# Design review: an antibody Fv against a DUF2187 protein

The target was a DUF2187 domain-containing protein from Bacillales, possibly a single domain of it. Its binding site combined a helical surface with neighbouring strands.

Target sequence: MSSYQDFLREKQRIDEYVKNGYKITAVVGTLDGDSVELEKENTGEKQSILLRNADARKYITTLLIKRQLQKQ

Starting Fv: VH: EVQLVQSGAEVKKPGASVKVSCKASGYTFTSYAMHWVRQAPGQGLEWIGYISPKLGKATYRRKFQGRVTMTADTSTSTVYMELSSLRSEDTAVYYCARSLYLGSFGLFLYWGQGTLVTVSS VL: DVQVTQSPSSLSASVGDRVTITCRSSQSLEDFSGVNFLSWYLHKPGKAPQLLIYEADTRLSGVPDRFSGSGSGTDFTLTISSLQPEDFATYYCQQYWDDPFTFGQGTKVEIK

A model of the two together, with the target as the first chain:
């Protein structure tokens, strides 16, 4: 229950960036979780977020697969 | 274009060590983990572990801990896998395979050509 | 550790045959978003393994549409609708839910 709520919170953060035109440019594992680097496609503005939830990391994986393996 | 080029075939005696290299090109080397997978004759594919080149940190499947060491040389964009105390059952084709990001993720689109390691008495 | 088990271990078929291979996981591979962390590879002697299907049912670009994947949770299927000469190979399912990332034992598809 709380793990699902943490997942939803982190997923919503990711979805907000994607909706606002950001793409994921790097995912770096750290001691505290995955550091996700994003860049706004039209401006080059960079942002970074930290994901701690294991299921949110799986969601990031799905987004990366779509970006890298499916046609744009 | 992503390319992974491995070192050539090796013949070793039991008890020796082998070090297989995998040279990467066509991408930012430190942004992606490199995995190793092997296939012994008549057997399926077996995951060995991975290294995160940026962190210099490796994770090994339990059965290989103590015998395998993975290292990365960022100046040459090369990953090495060293397997020690070789046994005949270590005879296999060893593949490097690239992950889609630096963390633990086992979907492998890009593979090296494979390196045959033969361990014989 | 997550285990995946394939069936059958081998089969003999003729060009044009429909081939079905099953893969079962020891635990669900479906995440909170409904995505299944299951892939299928083709492997020919002397070649590197070749990714065919990811997310259980999504064909990699360039893979012929005679290859299809289906299933969810713990039960998955690879289907080749009309076998071609180049399809004689060993097929592996693989879970990418958690390390150790495990492959099925393989299904060898041989010429009858």
């Amino acid at each position: 229950m709380s793990s699902y709520q943490d997942f939803l919170r982190e997923k919503q953060r990711i979805d907000e960036y994607v909706k606002n035109g950001y793409k994921i440019t790097a995912v770096v594992g750290t001691l505290d979780g995955d550091s996700v680097e994003l860049e706004k496609e039209n401006t080059g503005e960079k942002q970074s977020i930290l994901l701690r939830n294991a299921d949110a990391r799986k969601y990031i994986t799905t987004l990366l697969i779509k970006r890298q393996l499916q046609k744009q | 274009e992503v390319q992974l080029v491995q070192s050539g075939a090796e013949v070793k005696k039991p008890g020796a060590s082998v070090k297989v290299s995998c040279k990467a090109s066509g991408y930012t080397f430190t942004s992606y983990a490199m995995h190793w997978v092997r296939q012994a004759p008549g057997q399926g594919l077996e995951w060995i572990g991975y290294i995160s080149p940026k962190l210099g940190k490796a994770t090994y499947r339990r059965k290989f801990q103590g015998r395998v060491t993975m290292t990365a040389d960022t100046s040459t964009s090369t990953v090495y896998m060293e397997l020690s105390s070789l046994r005949s059952e270590d005879t296999a084709v060893y593949y490097c395979a690239r992950s889609l990001y630096l963390g633990s993720f086992g979907l492998f689109l890009y593979w090296g050509q494979g390196t045959l390691v033969t361990v014989s008495s | 550790d997550v285990q995946v088990t394939q069936s059958p271990s081998s089969l003999s078929a003729s060009v044009g045959d429909r081939v079905t291979i099953t893969c079962r996981s020891s635990q669900s591979l479906e995440d909170f978003s409904g995505v299944n962390f299951l892939s299928w590879y083709l492997h020919k002697p002397g070649k590197a393994p070749q990714l065919l299907i990811y997310e259980a049912d999504t064909r990699l670009s360039g893979v012929p549409d005679r290859f299809s994947g289906s299933g969810s949770g713990t039960d998955f299927t690879l289907t080749i609708s009309s076998l071609q000469p180049e399809d004689f190979a060993t097929y592996y399912c693989q879970q990418y839910w958690d390390d150790p990332f495990t492959f099925g034992q393989g299904t060898k598809v041989e010429i009858k």

The structures and all effects on binding were computed predictions, not measurements. Binder residues are marked HC (heavy chain) or LC (light chain), and unmarked residues belong to the target. Numbering is sequential along each chain, not by an antibody scheme.

At the start, CDR-H3 lay against V27 and the helical stretch from T61 to L69. The light chain shared that helix and also covered Y4, F7, D55 and K58. Each design was built on the running best, initially this Fv.

## CDR-H3 and the light-chain aromatics

With HC F105P + LC D31F + LC F32L introduced, the predicted verdict was impaired binding. Proline gave up the contacts of HC F105 with T61 and I65, and LC L32 kept F7 but lost Y4 and D55. LC F31 gained packing against F7, D55, K58, Y59 and T62, apparently too little to offset removing the original rings.

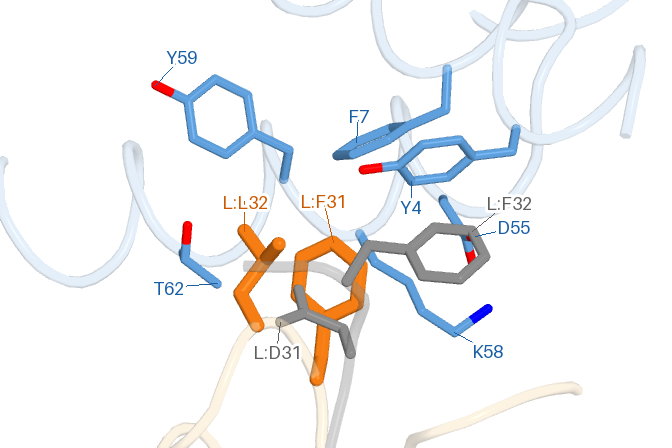
LC D31F + LC F32L near Y4, F7, D55 and K58, with old side chains gray, new ones orange and target residues blue. The close-ups each come from a single predicted structure, whose polar contacts are dashed; a bond that most other predictions lack is treated as absent in the text.

HC S99G + HC L102T made the binder stickier in the model and became the running best. In CDR-H3, HC 99 had no stable target contact before or after, and HC 102 still only grazed V27 and V28. HC L100 lost I65 and LC F37 lost T61, so the contacts did not explain the gain.

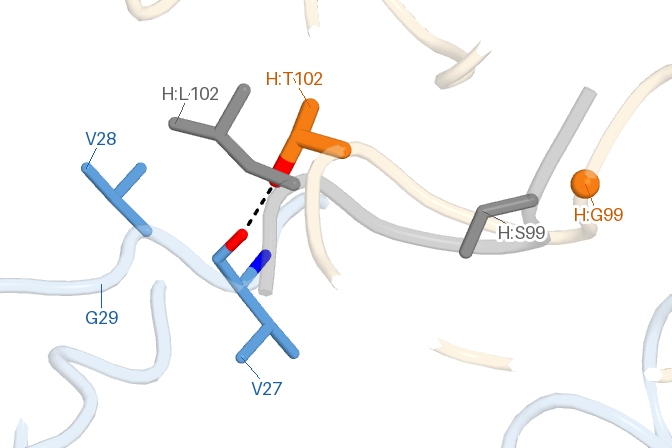
HC S99G + HC L102T with V27, V28 and G29.

LC F32V + LC F37W + LC Y54Q was predicted to bind far more loosely than the running best. The original rings had covered Y4, F7 and D55 (LC F32), K58 (LC F37), and I65 and L69 (framework LC Y54). The variant could not be placed reliably on the target, and no single swap could be blamed.

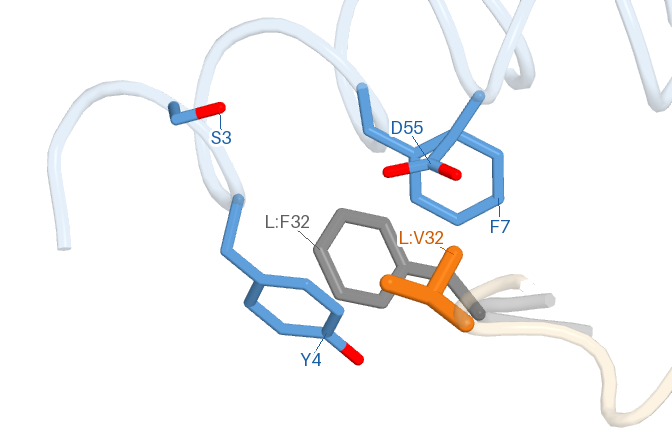
LC F32V with S3, Y4, F7 and D55.

## CDR-H2 beside V28 and L31

Of the running best and the HC K54Y variant, the better predicted binder was the variant, which was carried forward. Both side chains rested on V28, but an aromatic ring probably suited that nonpolar surface better than a flexible, charged lysine. HC L100 also regained I65, and HC Y101 reached T61.

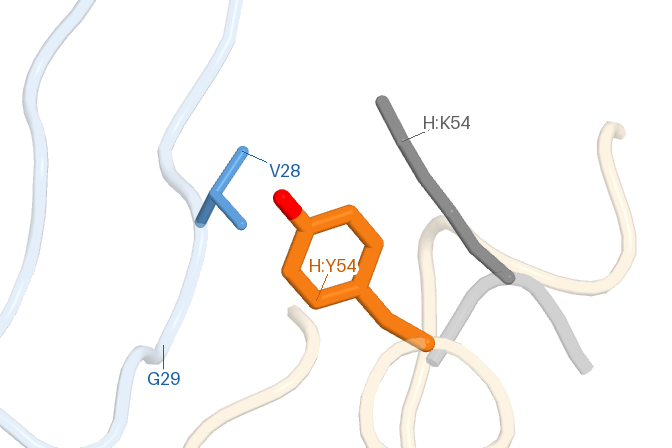
HC K54Y beside V28 and G29.

When HC K57W was introduced, computed binding worsened. Tryptophan met L31 as lysine had, adding bulk without a new partner. The contacts offered no clear cause for the decline.

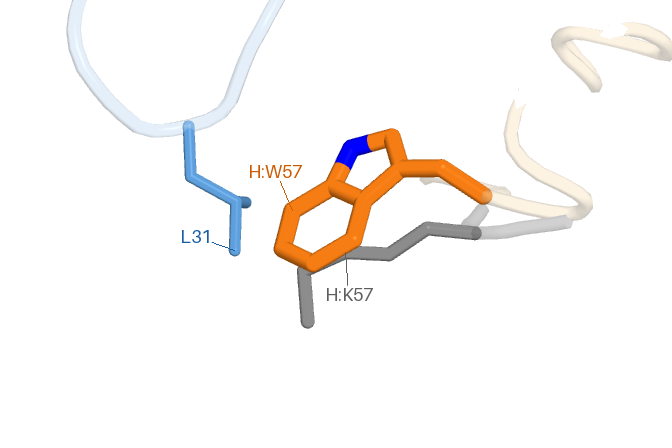
HC K57W beside L31.

## The helix around T61 and I65

LC D31E + LC Y54F + LC E55P left the modelled binder far less sticky, with no dependable binding geometry. Beforehand, LC Y54 had lain against I65 and L69, while LC D31 skimmed K58 and LC E55 skimmed T62 and I65. Proline may have distorted CDR-L2, but its effect was not isolated.

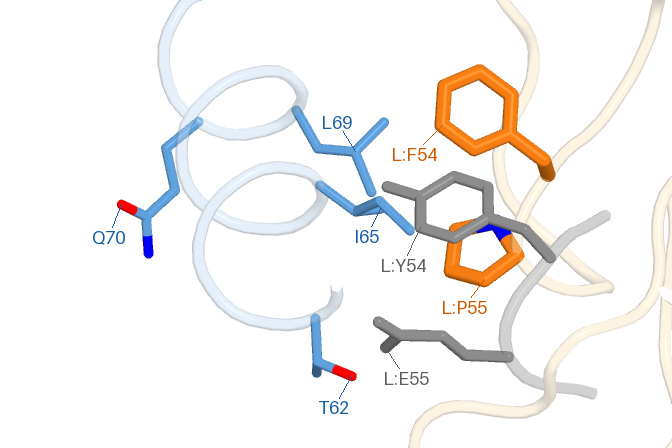
LC Y54F + LC E55P with T62, I65, L69 and Q70.

HC Y101R + HC F105P + LC F32L was expected to bind more loosely than the running best. Arginine kept L64 and hydrogen-bonded to the T25 backbone, but lost tyrosine's contacts with V27, D34 and T61. Proline again lost I65, whereas LC L32 retained its partners this time. Hydrogen bonds from HC L100 to Q68 and from HC T102 to G29 also disappeared, and these losses may have outweighed some added light-chain packing.

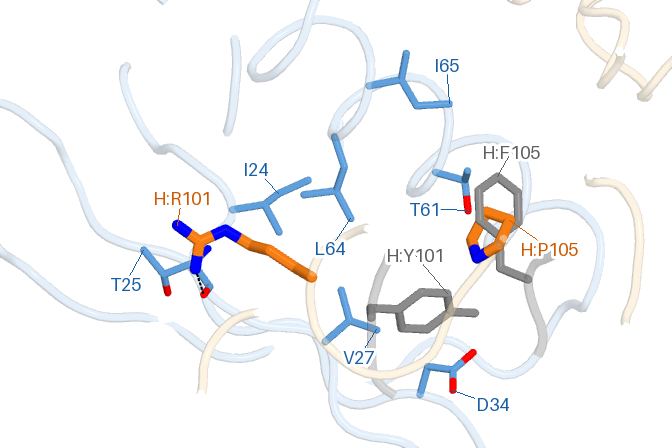
HC Y101R + HC F105P among T25, V27, D34, T61, L64 and I65.

## The F7 patch and the interface rim

Between the running best and LC E30L + LC F32Y + LC S33T, the prediction favored the variant, and these CDR-L1 swaps were kept. LC Y32 preserved the aromatic contact with Y4, F7 and D55. LC T33, with its extra methyl group, settled against F7 and K11, which serine had only brushed. LC 30 had no lasting contact either way. Closer packing plausibly helped, though the credit could not be divided.

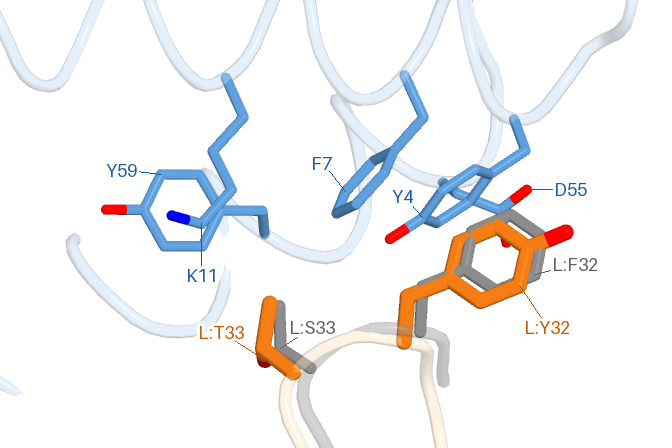
LC F32Y + LC S33T near Y4, F7, K11 and D55.

With HC L55T + LC D31H + LC T58K in place, predicted binding was about unchanged, and the running best stood. Where aspartate had only grazed K58, LC H31 engaged F7, D55, K58 and Y59 and hydrogen-bonded to D55. However, HC 55 lost its packing on T30, LC 58 its faint contact with Q70, and LC T33 its contact with K11. Gains and losses may have cancelled.

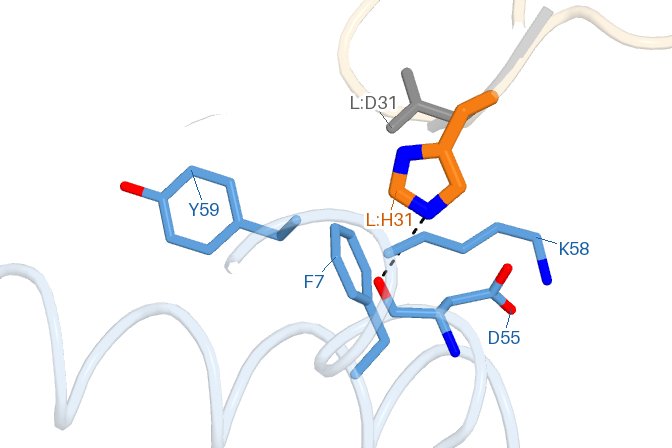
LC D31H among F7, D55, K58 and Y59.

LC T58K alone made the modelled binder neither more nor less sticky and was not kept. Both residues merely brushed Q70, suggesting that this CDR-L2 position contributed little.

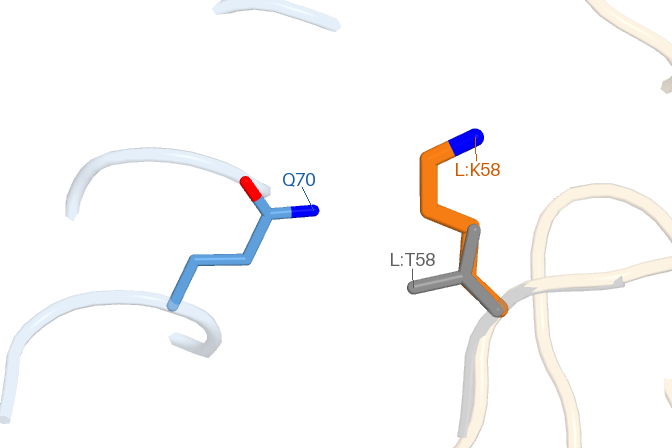
LC T58K beside Q70.

HC Y54M + LC T58N was computed to be a looser binder than the running best. Methionine still lay on V28, and asparagine still skimmed Q70. Given the tolerance for lysine at LC 58, losing the flat ring at HC 54 was the likelier cause, although the contacts did not settle it.

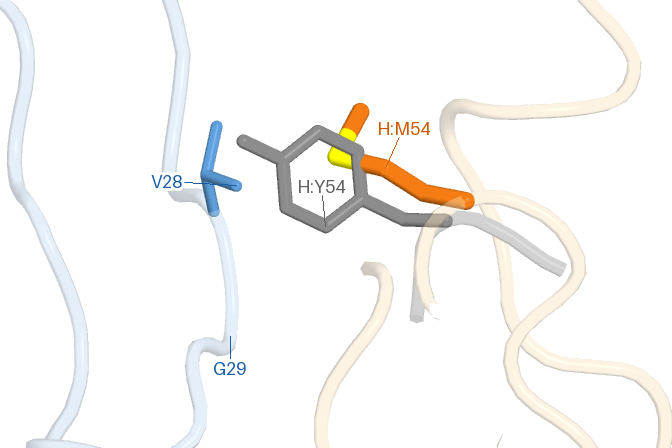
HC Y54M beside V28 and G29.

Of the running best and HC T102Y + LC Y32W, the running best was by far the better predicted binder. The swaps replaced a threonine hydrogen-bonded to the G29 backbone and a tyrosine lying against Y4, F7 and D55. No trustworthy complex emerged, and either larger ring might have crowded its site.

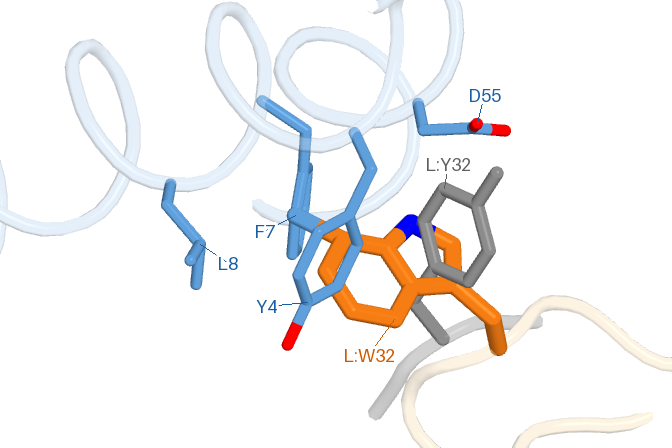
LC Y32W with Y4, F7, L8 and D55.

## The central helix and adjoining strand

On introducing HC F105W, the prediction was weaker binding. Phenylalanine had sat against T61 and I65. Tryptophan kept T61 but exchanged I65 for R57 and K58, while HC L100 lost its packing on Q68. The larger ring seemingly fitted the hydrophobic part of the helix less well.

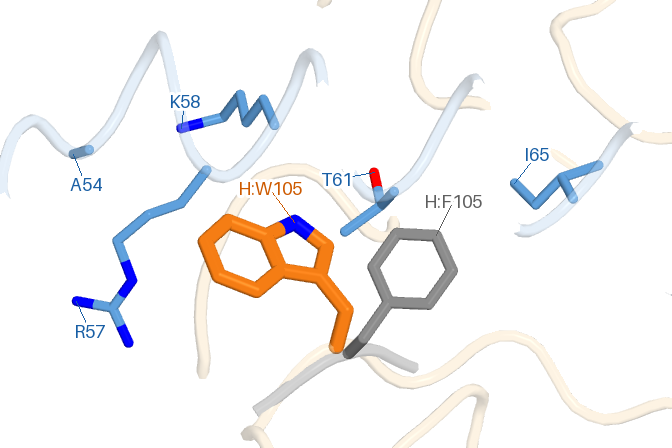
HC F105W near R57, K58, T61 and I65.

LC F37D rendered the binder far less sticky in the model. Aspartate formed a salt bridge with K58, against which this CDR-L1 ring had packed. Elsewhere, packing was lost between HC L100 and Q68, HC Y101 and L64, and LC T33 and K11. The charge pair probably could not repay the cost of desolvating aspartate and uncovering lysine's nonpolar stem.

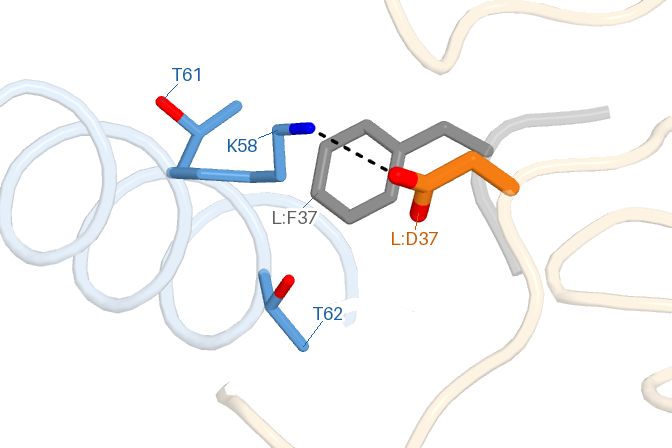
LC F37D near K58, T61 and T62.

HC Y101W was predicted to bind much more loosely than the running best. Tryptophan kept V27, T61 and L64 and added I60, but lost the hydrogen bond to D34. CDR-H2 also came away from T30 and L31, and HC L100 from I65, suggesting that the extra bulk disturbed the heavy chain's seating.

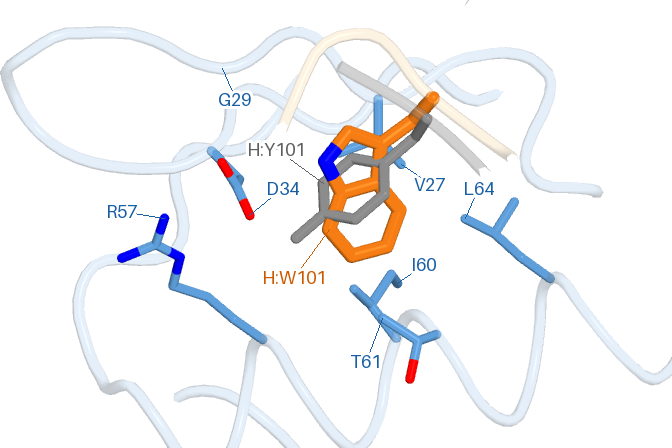
HC Y101W among V27, D34, I60, T61 and L64.

Between the running best and HC Y101L + LC D31H + LC E55W, the stronger predicted binder was the variant, which took over as the running best. The Fv shifted on the target. HC L101 lay against I24, T25, A26 and L64 without the bond to D34, so that bond appeared dispensable. LC H31 again engaged F7, D55, K58 and Y59, hydrogen-bonding to the D55 backbone. LC W55 covered T62, I65, K66 and Q70, where glutamate had made only glancing contact.

HC T102 gained packing on A26 and a backbone-to-backbone hydrogen bond with V27. CDR-H2 released T30 and L31, and HC L55 replaced HC Y54 on V28. Broader helix coverage and a closer fit to the strand may both have helped, but no swap was tested alone.

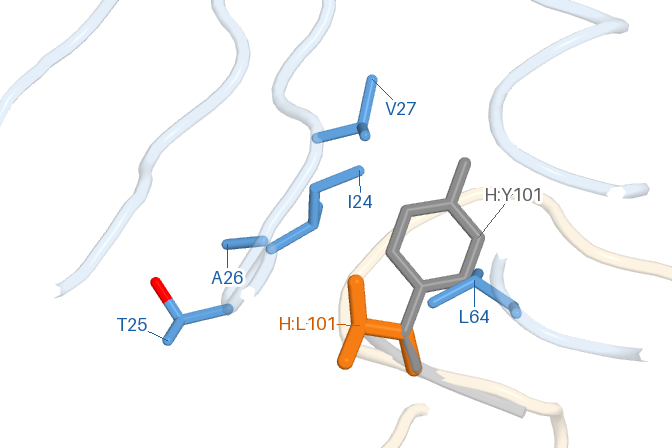
HC Y101L near I24, T25, A26, V27 and L64, with the old binder laid onto the new pose.

## The whole interface

That design was the best overall, with a confidently modelled interface and far better predicted binding than the start. It carried HC K54Y + HC S99G + HC Y101L + HC L102T and LC E30L + LC D31H + LC F32Y + LC S33T + LC E55W.

Final Fv: VH: EVQLVQSGAEVKKPGASVKVSCKASGYTFTSYAMHWVRQAPGQGLEWIGYISPYLGKATYRRKFQGRVTMTADTSTSTVYMELSSLRSEDTAVYYCARGLLTGSFGLFLYWGQGTLVTVSS VL: DVQVTQSPSSLSASVGDRVTITCRSSQSLLHYTGVNFLSWYLHKPGKAPQLLIYWADTRLSGVPDRFSGSGSGTDFTLTISSLQPEDFATYYCQQYWDDPFTFGQGTKVEIK

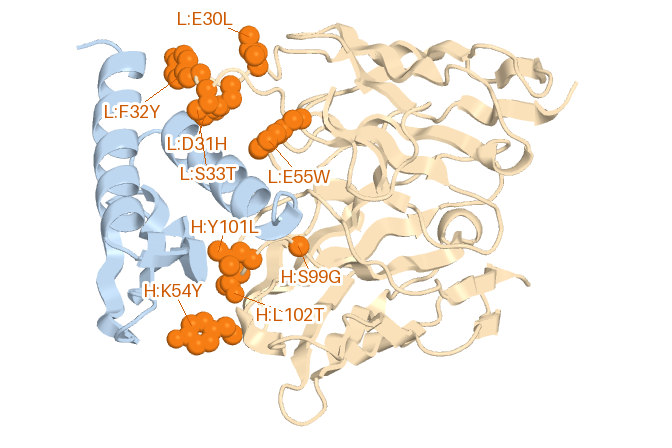
The final complex, with the target pale blue, the binder pale orange and side chains that differ from the start as orange spheres.

The predictions favored a hydrophobic CDR-H3 of moderate bulk spanning strand and helix. That meant leucine at HC 100, 101 and 107 around L64 and I65, phenylalanine at HC 105 against V27 and T61, and a small threonine at HC 102 along the strand. On the light chain they favored rings: phenylalanine or tyrosine at LC 32 against Y4 and F7, phenylalanine at LC 37 on K58, and LC Y54 and LC W55 around I65. Histidine at LC 31 fitted beside D55, though it accompanied a gain in only one combination.

They disfavored tryptophan at HC 57, 101 or 105, and trading the LC 37 ring for a salt bridge. Combinations that put proline at HC 105 or LC 55, or leucine, valine or tryptophan at LC 32, also fared worse. Overall, the predictions favored nonpolar side chains sized to their sites over added bulk alone.